The target is 3-deoxy-D-manno-octulosonate 8-phosphate phosphatase KdsC, from Desulfovibrionaceae.

Target sequence: MHAEQVAKDIKVIVLDCDGVLTDGGLYYDSEGNVSKRFNVQDGLGIKVVQKAGIPVAVITGLDSEAVKSRIASLGIDDYFAGFLDKMECLEIIRSKYGVSFEHMAYVGDDWVDLGPMRAVGLPVAVANAQPETKDIALLVTQARGGEGAVREVIRFILKAQGKLEQAMSRWNV

Starting minibinder: MRFNAEGFTEEELREKIRRIYRRMKEEGIIPFSSSIIRALKKEFPDLSKLSLYALYQLAEEVKKEEEAKNV

Predicted starting complex, target first:
């Protein structure tokens, strides 16, 4: 299956957080607080793709207030953290939107993402992903997580659907 | 009713969800629907028999109702 062909029919995008929306870095302070760095171009991409009618969901292993805050700021309602099985979360998202897995994209970086990636029609690995994760992906990004990888996936999907130019038109692009 | 056959009325579940939502808001915790159902299942383990998707839908409905009251 060619990634471009699959991307034409994607109706939902699901993202891991650490290593995808971030570079995977965790910044601990002496009180145990954890900070993370997010990419602003990913953020605008997410808002653009949602306006184009493709919802975005996030499934992460670790829950943190920084992630919740970022996800809420992007208008994402489907945020799942701290669940034992990412496939359980993926099933909820599939059912909510009434789509088949073939019409879902999943962007991952690590072994915990293999289950969801094997299930979806468009498994995507970021440039910094583990070799096993890249091996099952239909698309591997050139950008690393936290460095525009999510924006790159969004552009790929919108372009495949013939929606990229219209999506950018409000900035006279 | 989505839940009557499981030993809970939908209204009982809505009230439990509402309390959790309000507690999260008071504590400064962002009440994503998934976070609400995690808390719900932790506080009421017998709910683990219920459809996770049905609970998610119910949490979304209650959250939307509560957020409309804050306008």
């Amino acid at each position: 299956m060619h990634a471009e062909q699959v991307a034409k029919d994607i109706k939902v995008i699901v993202l891991d957080c650490d290593g995808v929306l971030t570079d995977g870095g965790l910044y601990y302070d002496s009180e145990g607080n954890v900070s993370k760095r997010f990419n602003v171009q990913d953020g605008l991409g997410i808002k653009v793709v949602q306006k184009a009618g493709i919802p975005v969901a996030v499934i992460t292993g670790l829950d943190s207030e920084a992630v919740k805050s970022r996800i809420a700021s992007l208008g994402i309602d489907d945020y799942f953290a701290g669940f034992l099985d990412k496939m359980e979360c993926l099933e909820i998202i599939r059912s909510k939107y009434g789509v088949s897995f073939e019409h879902m994209a999943y962007v991952g970086d690590d072994w915990v993402d293999l289950g969801p990636m094997r299930a979806v029609g468009l498994p995507v690995a970021v440039a910094n992903a583990q070799p096993e994760t890249k091996d099952i992906a239909l698309l591997v990004t050139q950008a690393r997580g936290g460095e525009g990888a999510v924006r790159e996936v969004i552009r790929f999907i919108l372009k495949a659907q013939g929606k990229l130019e219209q999506a950018m038109s409000r900035w006279n692009v | 009713m989505r839940f009557n056959a499981e030993g809970f009325t939908e209204e009982e579940l809505r009230e439990k969800i509402r309390r959790i939502y309000r507690r999260m808001k008071e504590e400064g915790i962002i009440p994503f629907s998934s976070s609400i159902i995690r808390a719900l299942k932790k506080e009421f383990p017998d709910l683990s028999k219920l459809s996770l998707y049905a609970l998610y839908q119910l949490a979304e409905e209650v959250k939307k109702e509560e957020e409309a009251k804050n306008v």

All structures and effects on binding described here are computed predictions, not laboratory measurements.

The first replacement is Arg38Lys, and the resulting binder is predicted to be about as tight as the incumbent, the best design so far, which remains the starting sequence. Arg38 hydrogen-bonds to the backbone of target Ala81 and lies against Gly82 and Phe83. Lysine, also long and positive, gives up only the Gly82 contact, which may explain the similar result.

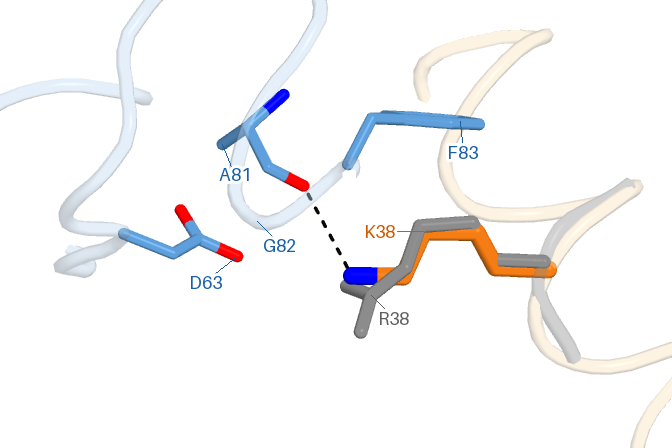
Arg38Lys near target Ala81, Gly82 and Phe83, with the old side chain in gray, the new one in orange and target residues in blue. Only one of the repeated predictions is pictured each time, with dashes for its possible hydrogen bonds; the text follows the consensus of the predictions, so the two can differ.

With Tyr56Gln, predicted binding drops sharply. Tyr56 hydrogen-bonds to target Asp78 while its ring rests on Phe80 and Ile92. The variant cannot be placed reliably on the target, so its contacts are unknown. Glutamine can form hydrogen bonds, but probably cannot stand in for the ring on this hydrophobic patch.

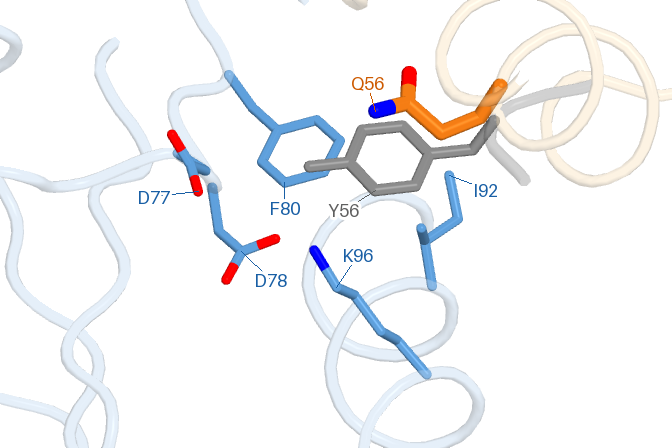
Tyr56Gln with target Asp78, Phe80 and Ile92.

The Glu60Arg variant is expected to be less able to bind the target. Glu60 forms a salt bridge with target Lys96, though it also sits near the negative Asp78. Arginine still touches Lys96, but the attraction becomes a likely repulsion between two positive charges.

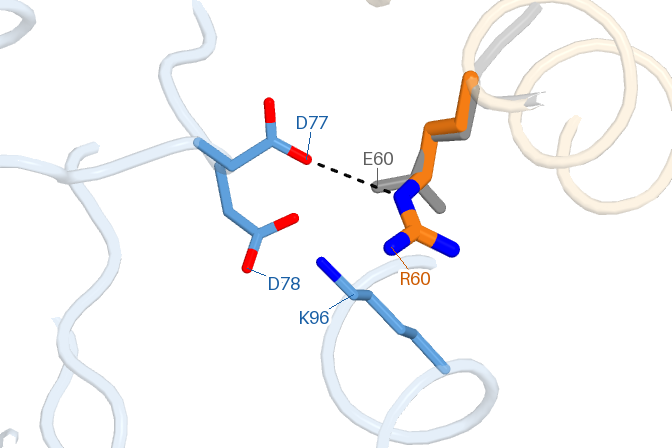
Glu60Arg beside target Asp77, Asp78 and Lys96.

Relative to the incumbent, the combination of Ile29Met, Phe32Asp, Ser34Phe and Arg38Ile is predicted to bind far worse, and its position on the target is uncertain. In the incumbent, the loop residue Phe32 nestles among target Lys68, Ile71, Ala72 and Tyr79, a largely nonpolar site that seems ill suited to aspartate. Ser34 and Arg38 hydrogen-bond to the backbone of target Tyr79 and Ala81, respectively, which their new side chains cannot do. No single replacement can be blamed.

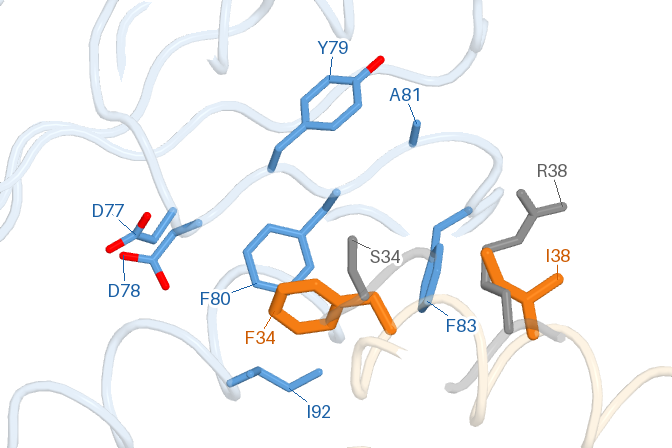
Ser34Phe and Arg38Ile along target Tyr79, Phe80, Ala81 and Phe83.

Consider Ile29Val, Phe32Pro, Tyr56Phe and Glu60Gln together. Predicted affinity is greatly lowered, and no dependable bound arrangement emerges. The binder gives up the ring at 32, the hydroxyl that reaches target Asp78 and the charge that pairs with target Lys96. Any of these could matter, so the variant does not show whether Tyr56 needs its hydroxyl.

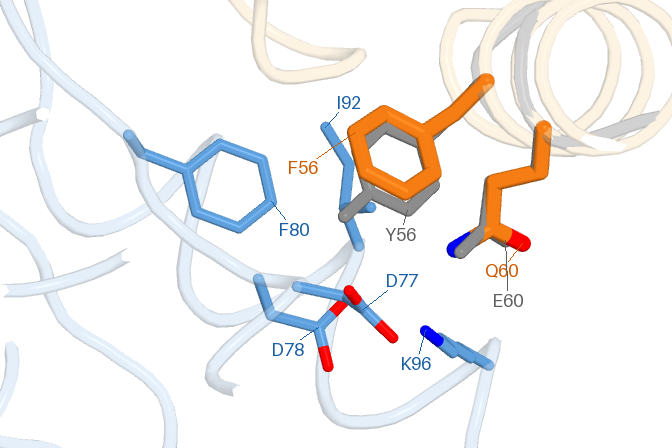
Tyr56Phe and Glu60Gln, with the variant laid onto the earlier design's pose, near target Asp78, Phe80, Ile92 and Lys96.

The next variant combines Ile30Ser, Phe32Met, Arg38Ala and Leu52Asn, and is modelled as a much looser binder, again with uncertain placement. In the incumbent, Ile30 leans on target Lys68, Ser69 and Ala72, and Leu52 meets Glu88 and Ile92 on another target helix. Smaller or more polar residues here, plus the loss of the Phe32 ring and the long Arg38 side chain, plausibly weaken several patches at once.

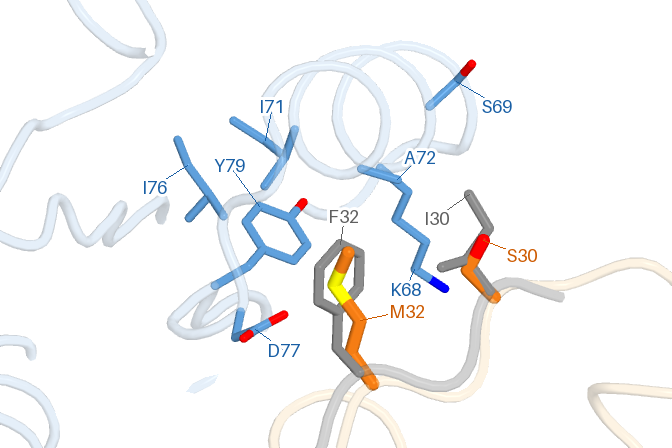
Phe32Met and Ile30Ser with target Lys68, Ser69, Ile71, Ala72 and Tyr79.

With Ile29Tyr, Ile30Ala, Ser34Gly and Tyr53His, computed binding goes down steeply. Tyr29 gains a firmer contact with target Glu65, but Ala30 only grazes Ala72. Gly34 just brushes Tyr79 and Phe83, losing serine's hydrogen bond and its contact with Phe80. His53 meets target Ile92 instead of Ser95 and Lys96, and binder Arg38 lets go of Ala81 and Phe83. The thinner interface probably accounts for the drop, though the individual effects cannot be separated.

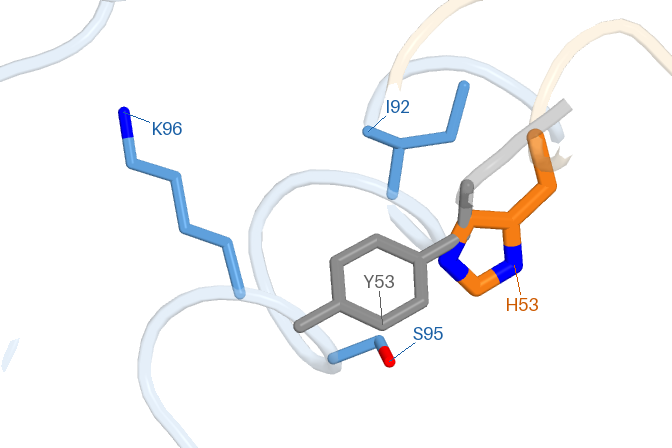
Tyr53His next to target Ile92, Ser95 and Lys96.

The Tyr53Leu variant is predicted to leave the binder about as able to bind as before, and is not kept. Tyrosine lies against target Ser95 and Lys96, whereas leucine touches Ile92 and Ser95. Binder Glu60 also loses its close packing with Lys96. The new hydrophobic contact may offset these losses, suggesting that position 53 need not be aromatic.

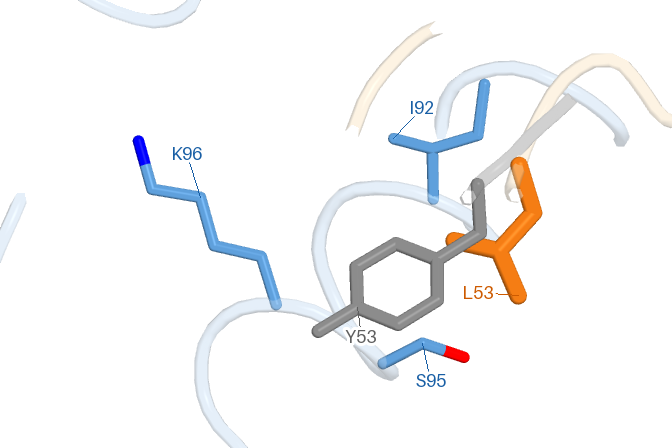
Tyr53Leu with target Ile92, Ser95 and Lys96.

Relative to the incumbent, Ile29Val probably binds about the same in the model, so isoleucine stays. Ile29 only skims target Glu65 and Lys68, and valine skims Lys68 alone. Trimming such a peripheral side chain appears to cost little.

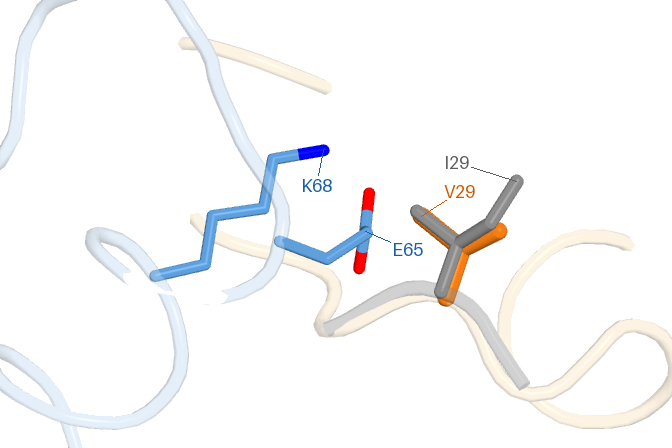
Ile29Val near target Glu65 and Lys68.

Consider Ser34Ala. Predicted affinity is raised, and this variant becomes the incumbent. Alanine keeps serine's contacts with target Phe80 and Phe83 but loses the hydrogen bond to the Tyr79 backbone, and the bond from binder Arg38 to target Ala81 disappears too. Those losses do not explain a gain. One possibility is that a methyl group suits the two aromatic rings better than a hydroxyl does. Alanine also tends to stabilize helices, and this position lies in the binder's second helix.

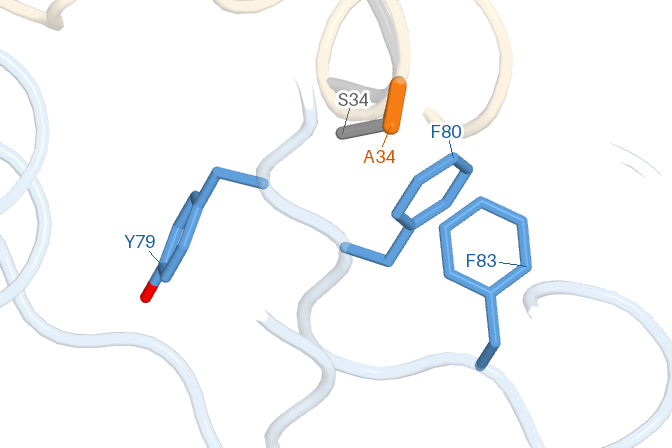
Ser34Ala against target Tyr79, Phe80 and Phe83.

Ala34Phe, made on this new incumbent, gives a looser binder in the prediction. Alanine touches both target Phe80 and Phe83, while phenylalanine retains only Phe80, and binder Arg38 loses Phe83 as well. The ring seems too bulky to let this helix settle against the target.

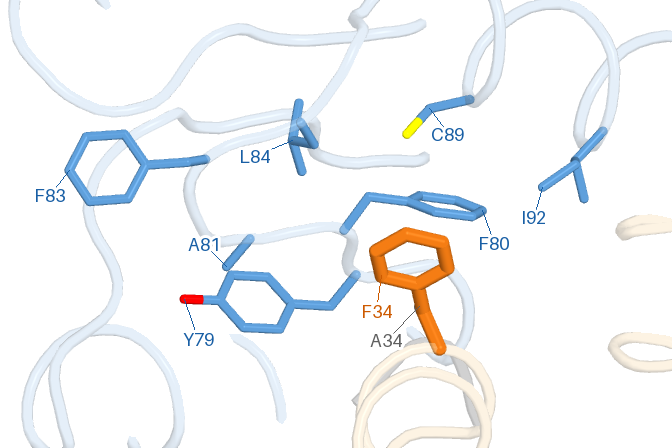
Ala34Phe with target Phe80, Phe83 and their neighbors.

With Glu60Gln, predicted binding goes down. Glutamine removes the like-charge pairing with target Asp78 and hydrogen-bonds to Asp77, Asp78 and Lys96. Binder Ser33 gains hydrogen bonds to Asp77, and Arg38 regains its bond to Ala81. However, the salt bridge to Lys96 is gone. As with arginine at this position, the result suggests that the negative charge is worth more than what replaces it.

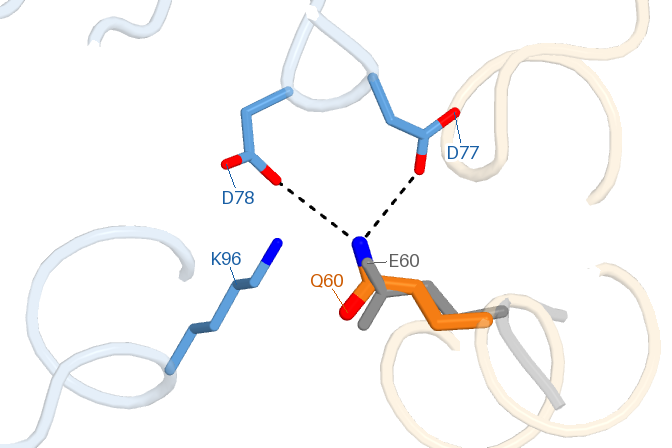
Glu60Gln among target Asp77, Asp78 and Lys96.

The variant with Met1Ser, Ala5Lys, Ile37Met and Ser48Arg is expected to be better able to bind the target, and all four replacements are carried forward. Positions 1, 5 and 48 make no lasting target contact before or after. Ile37, in the second helix, only grazes target Phe83 in the Ala34 design, whereas the longer, flexible methionine reaches both Phe83 and Ile92. Binder Tyr53 meanwhile loses a contact with Ile92. Better hydrophobic filling by Met37 is a plausible cause of the gain, but that replacement is not tested alone.

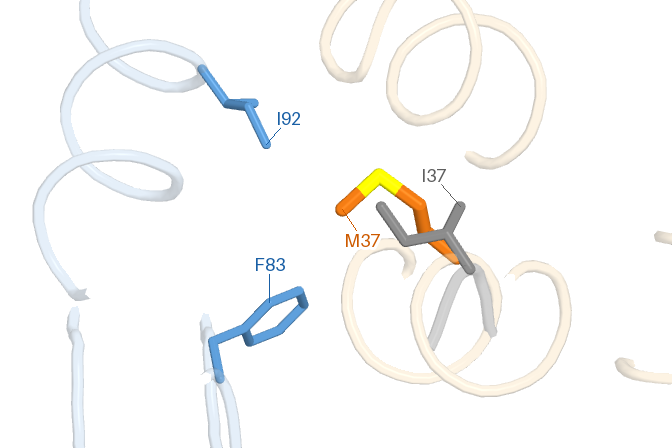
Ile37Met with target Phe83 and Ile92.

Relative to this updated incumbent, Glu60Arg is predicted to bind worse. Arginine again trades the salt bridge with target Lys96 for a pairing of like charges, and binder Ile30 loses contact with target Ser69. New interactions with target Asp77, hydrogen bonds from binder Ser33 and a salt bridge from binder Lys63, apparently do not compensate.

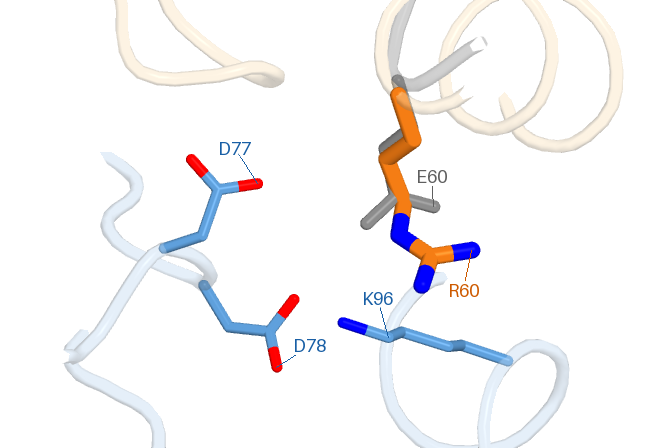
Glu60Arg near target Asp77, Asp78 and Lys96.

Consider Ser33Pro. Modelled affinity is essentially unchanged, and the incumbent keeps its serine. Ser33 has no persistent target contact, and proline only brushes target Asp77. Proline is often tolerated at the start of a helix, which may be why it makes little difference here.

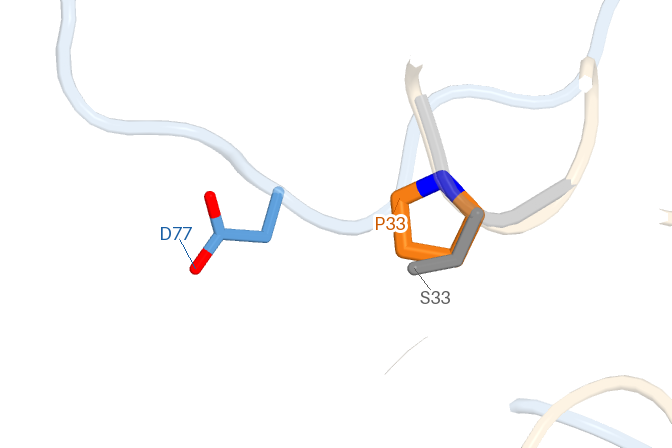
Ser33Pro beside target Asp77.

Combining Ile29Leu, Ile30Ser, Ala34Phe and Tyr53Lys yields a binder predicted to be far looser than the incumbent. Leu29 remains peripheral, and Ser30 only skims target Lys68 and Ala72, where isoleucine sat firmly against Lys68 and Ser69. Lys53 keeps target Ser95 but loses Lys96. Phe34 retains target Phe80 and reaches Leu84 and Cys89, but both it and binder Met37 lose Phe83, while Arg38 loses its hydrogen bond and packing with Gly82. This fits the poor prediction for Ala34Phe alone, although the other replacements may add to the drop.

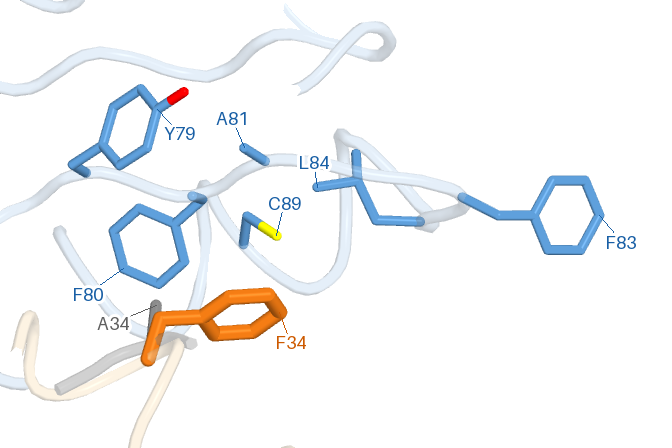
Ala34Phe with target Phe80, Phe83, Leu84 and Cys89.

The best design overall carries Met1Ser, Ala5Lys, Ser34Ala, Ile37Met and Ser48Arg. It is predicted to bind far better than the starting sequence, and its interface is modelled with confidence.

Final sequence: SRFNKEGFTEEELREKIRRIYRRMKEEGIIPFSASIMRALKKEFPDLRKLSLYALYQLAEEVKKEEEAKNV

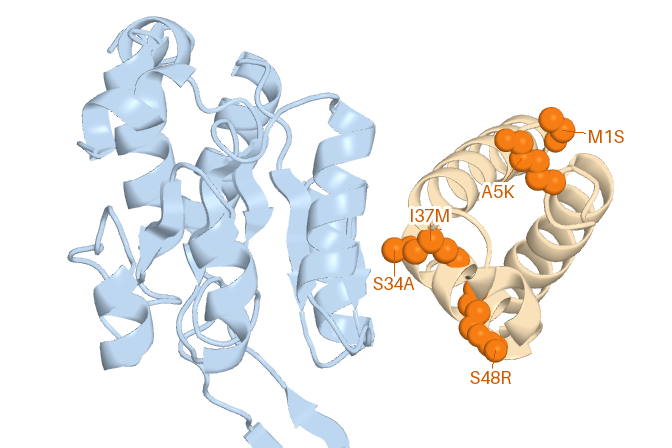
The whole final complex, with the target in pale blue, the binder in pale orange and side chains that differ from the start as orange spheres.

The predictions favor a binder that closely covers the target's hydrophobic patch of Phe80, Phe83 and Ile92. That means a small nonpolar residue, alanine, at binder position 34, and tyrosine at 56, where it also hydrogen-bonds to target Asp78. Methionine at 37 and leucine at 52 complete this cover, though neither is tested in isolation. Position 38 accepts arginine or lysine, both long enough to lie on target Phe83 and reach the neighboring backbone. Position 60 does best with glutamate, paired with target Lys96.

The binder's Ile30 and Phe32 hold the target helix around Lys68, and keeping them large and hydrophobic looks safest, although they change only in combinations. There is some freedom at 29, 33 and 53, which tolerate valine, proline and leucine, respectively. The predictions disfavor a bulky ring at 34, glutamine at 56, glutamine or arginine at 60, and shrinking several interface side chains at once. Extra hydrogen bonds alone are no guarantee of better predicted binding to this target.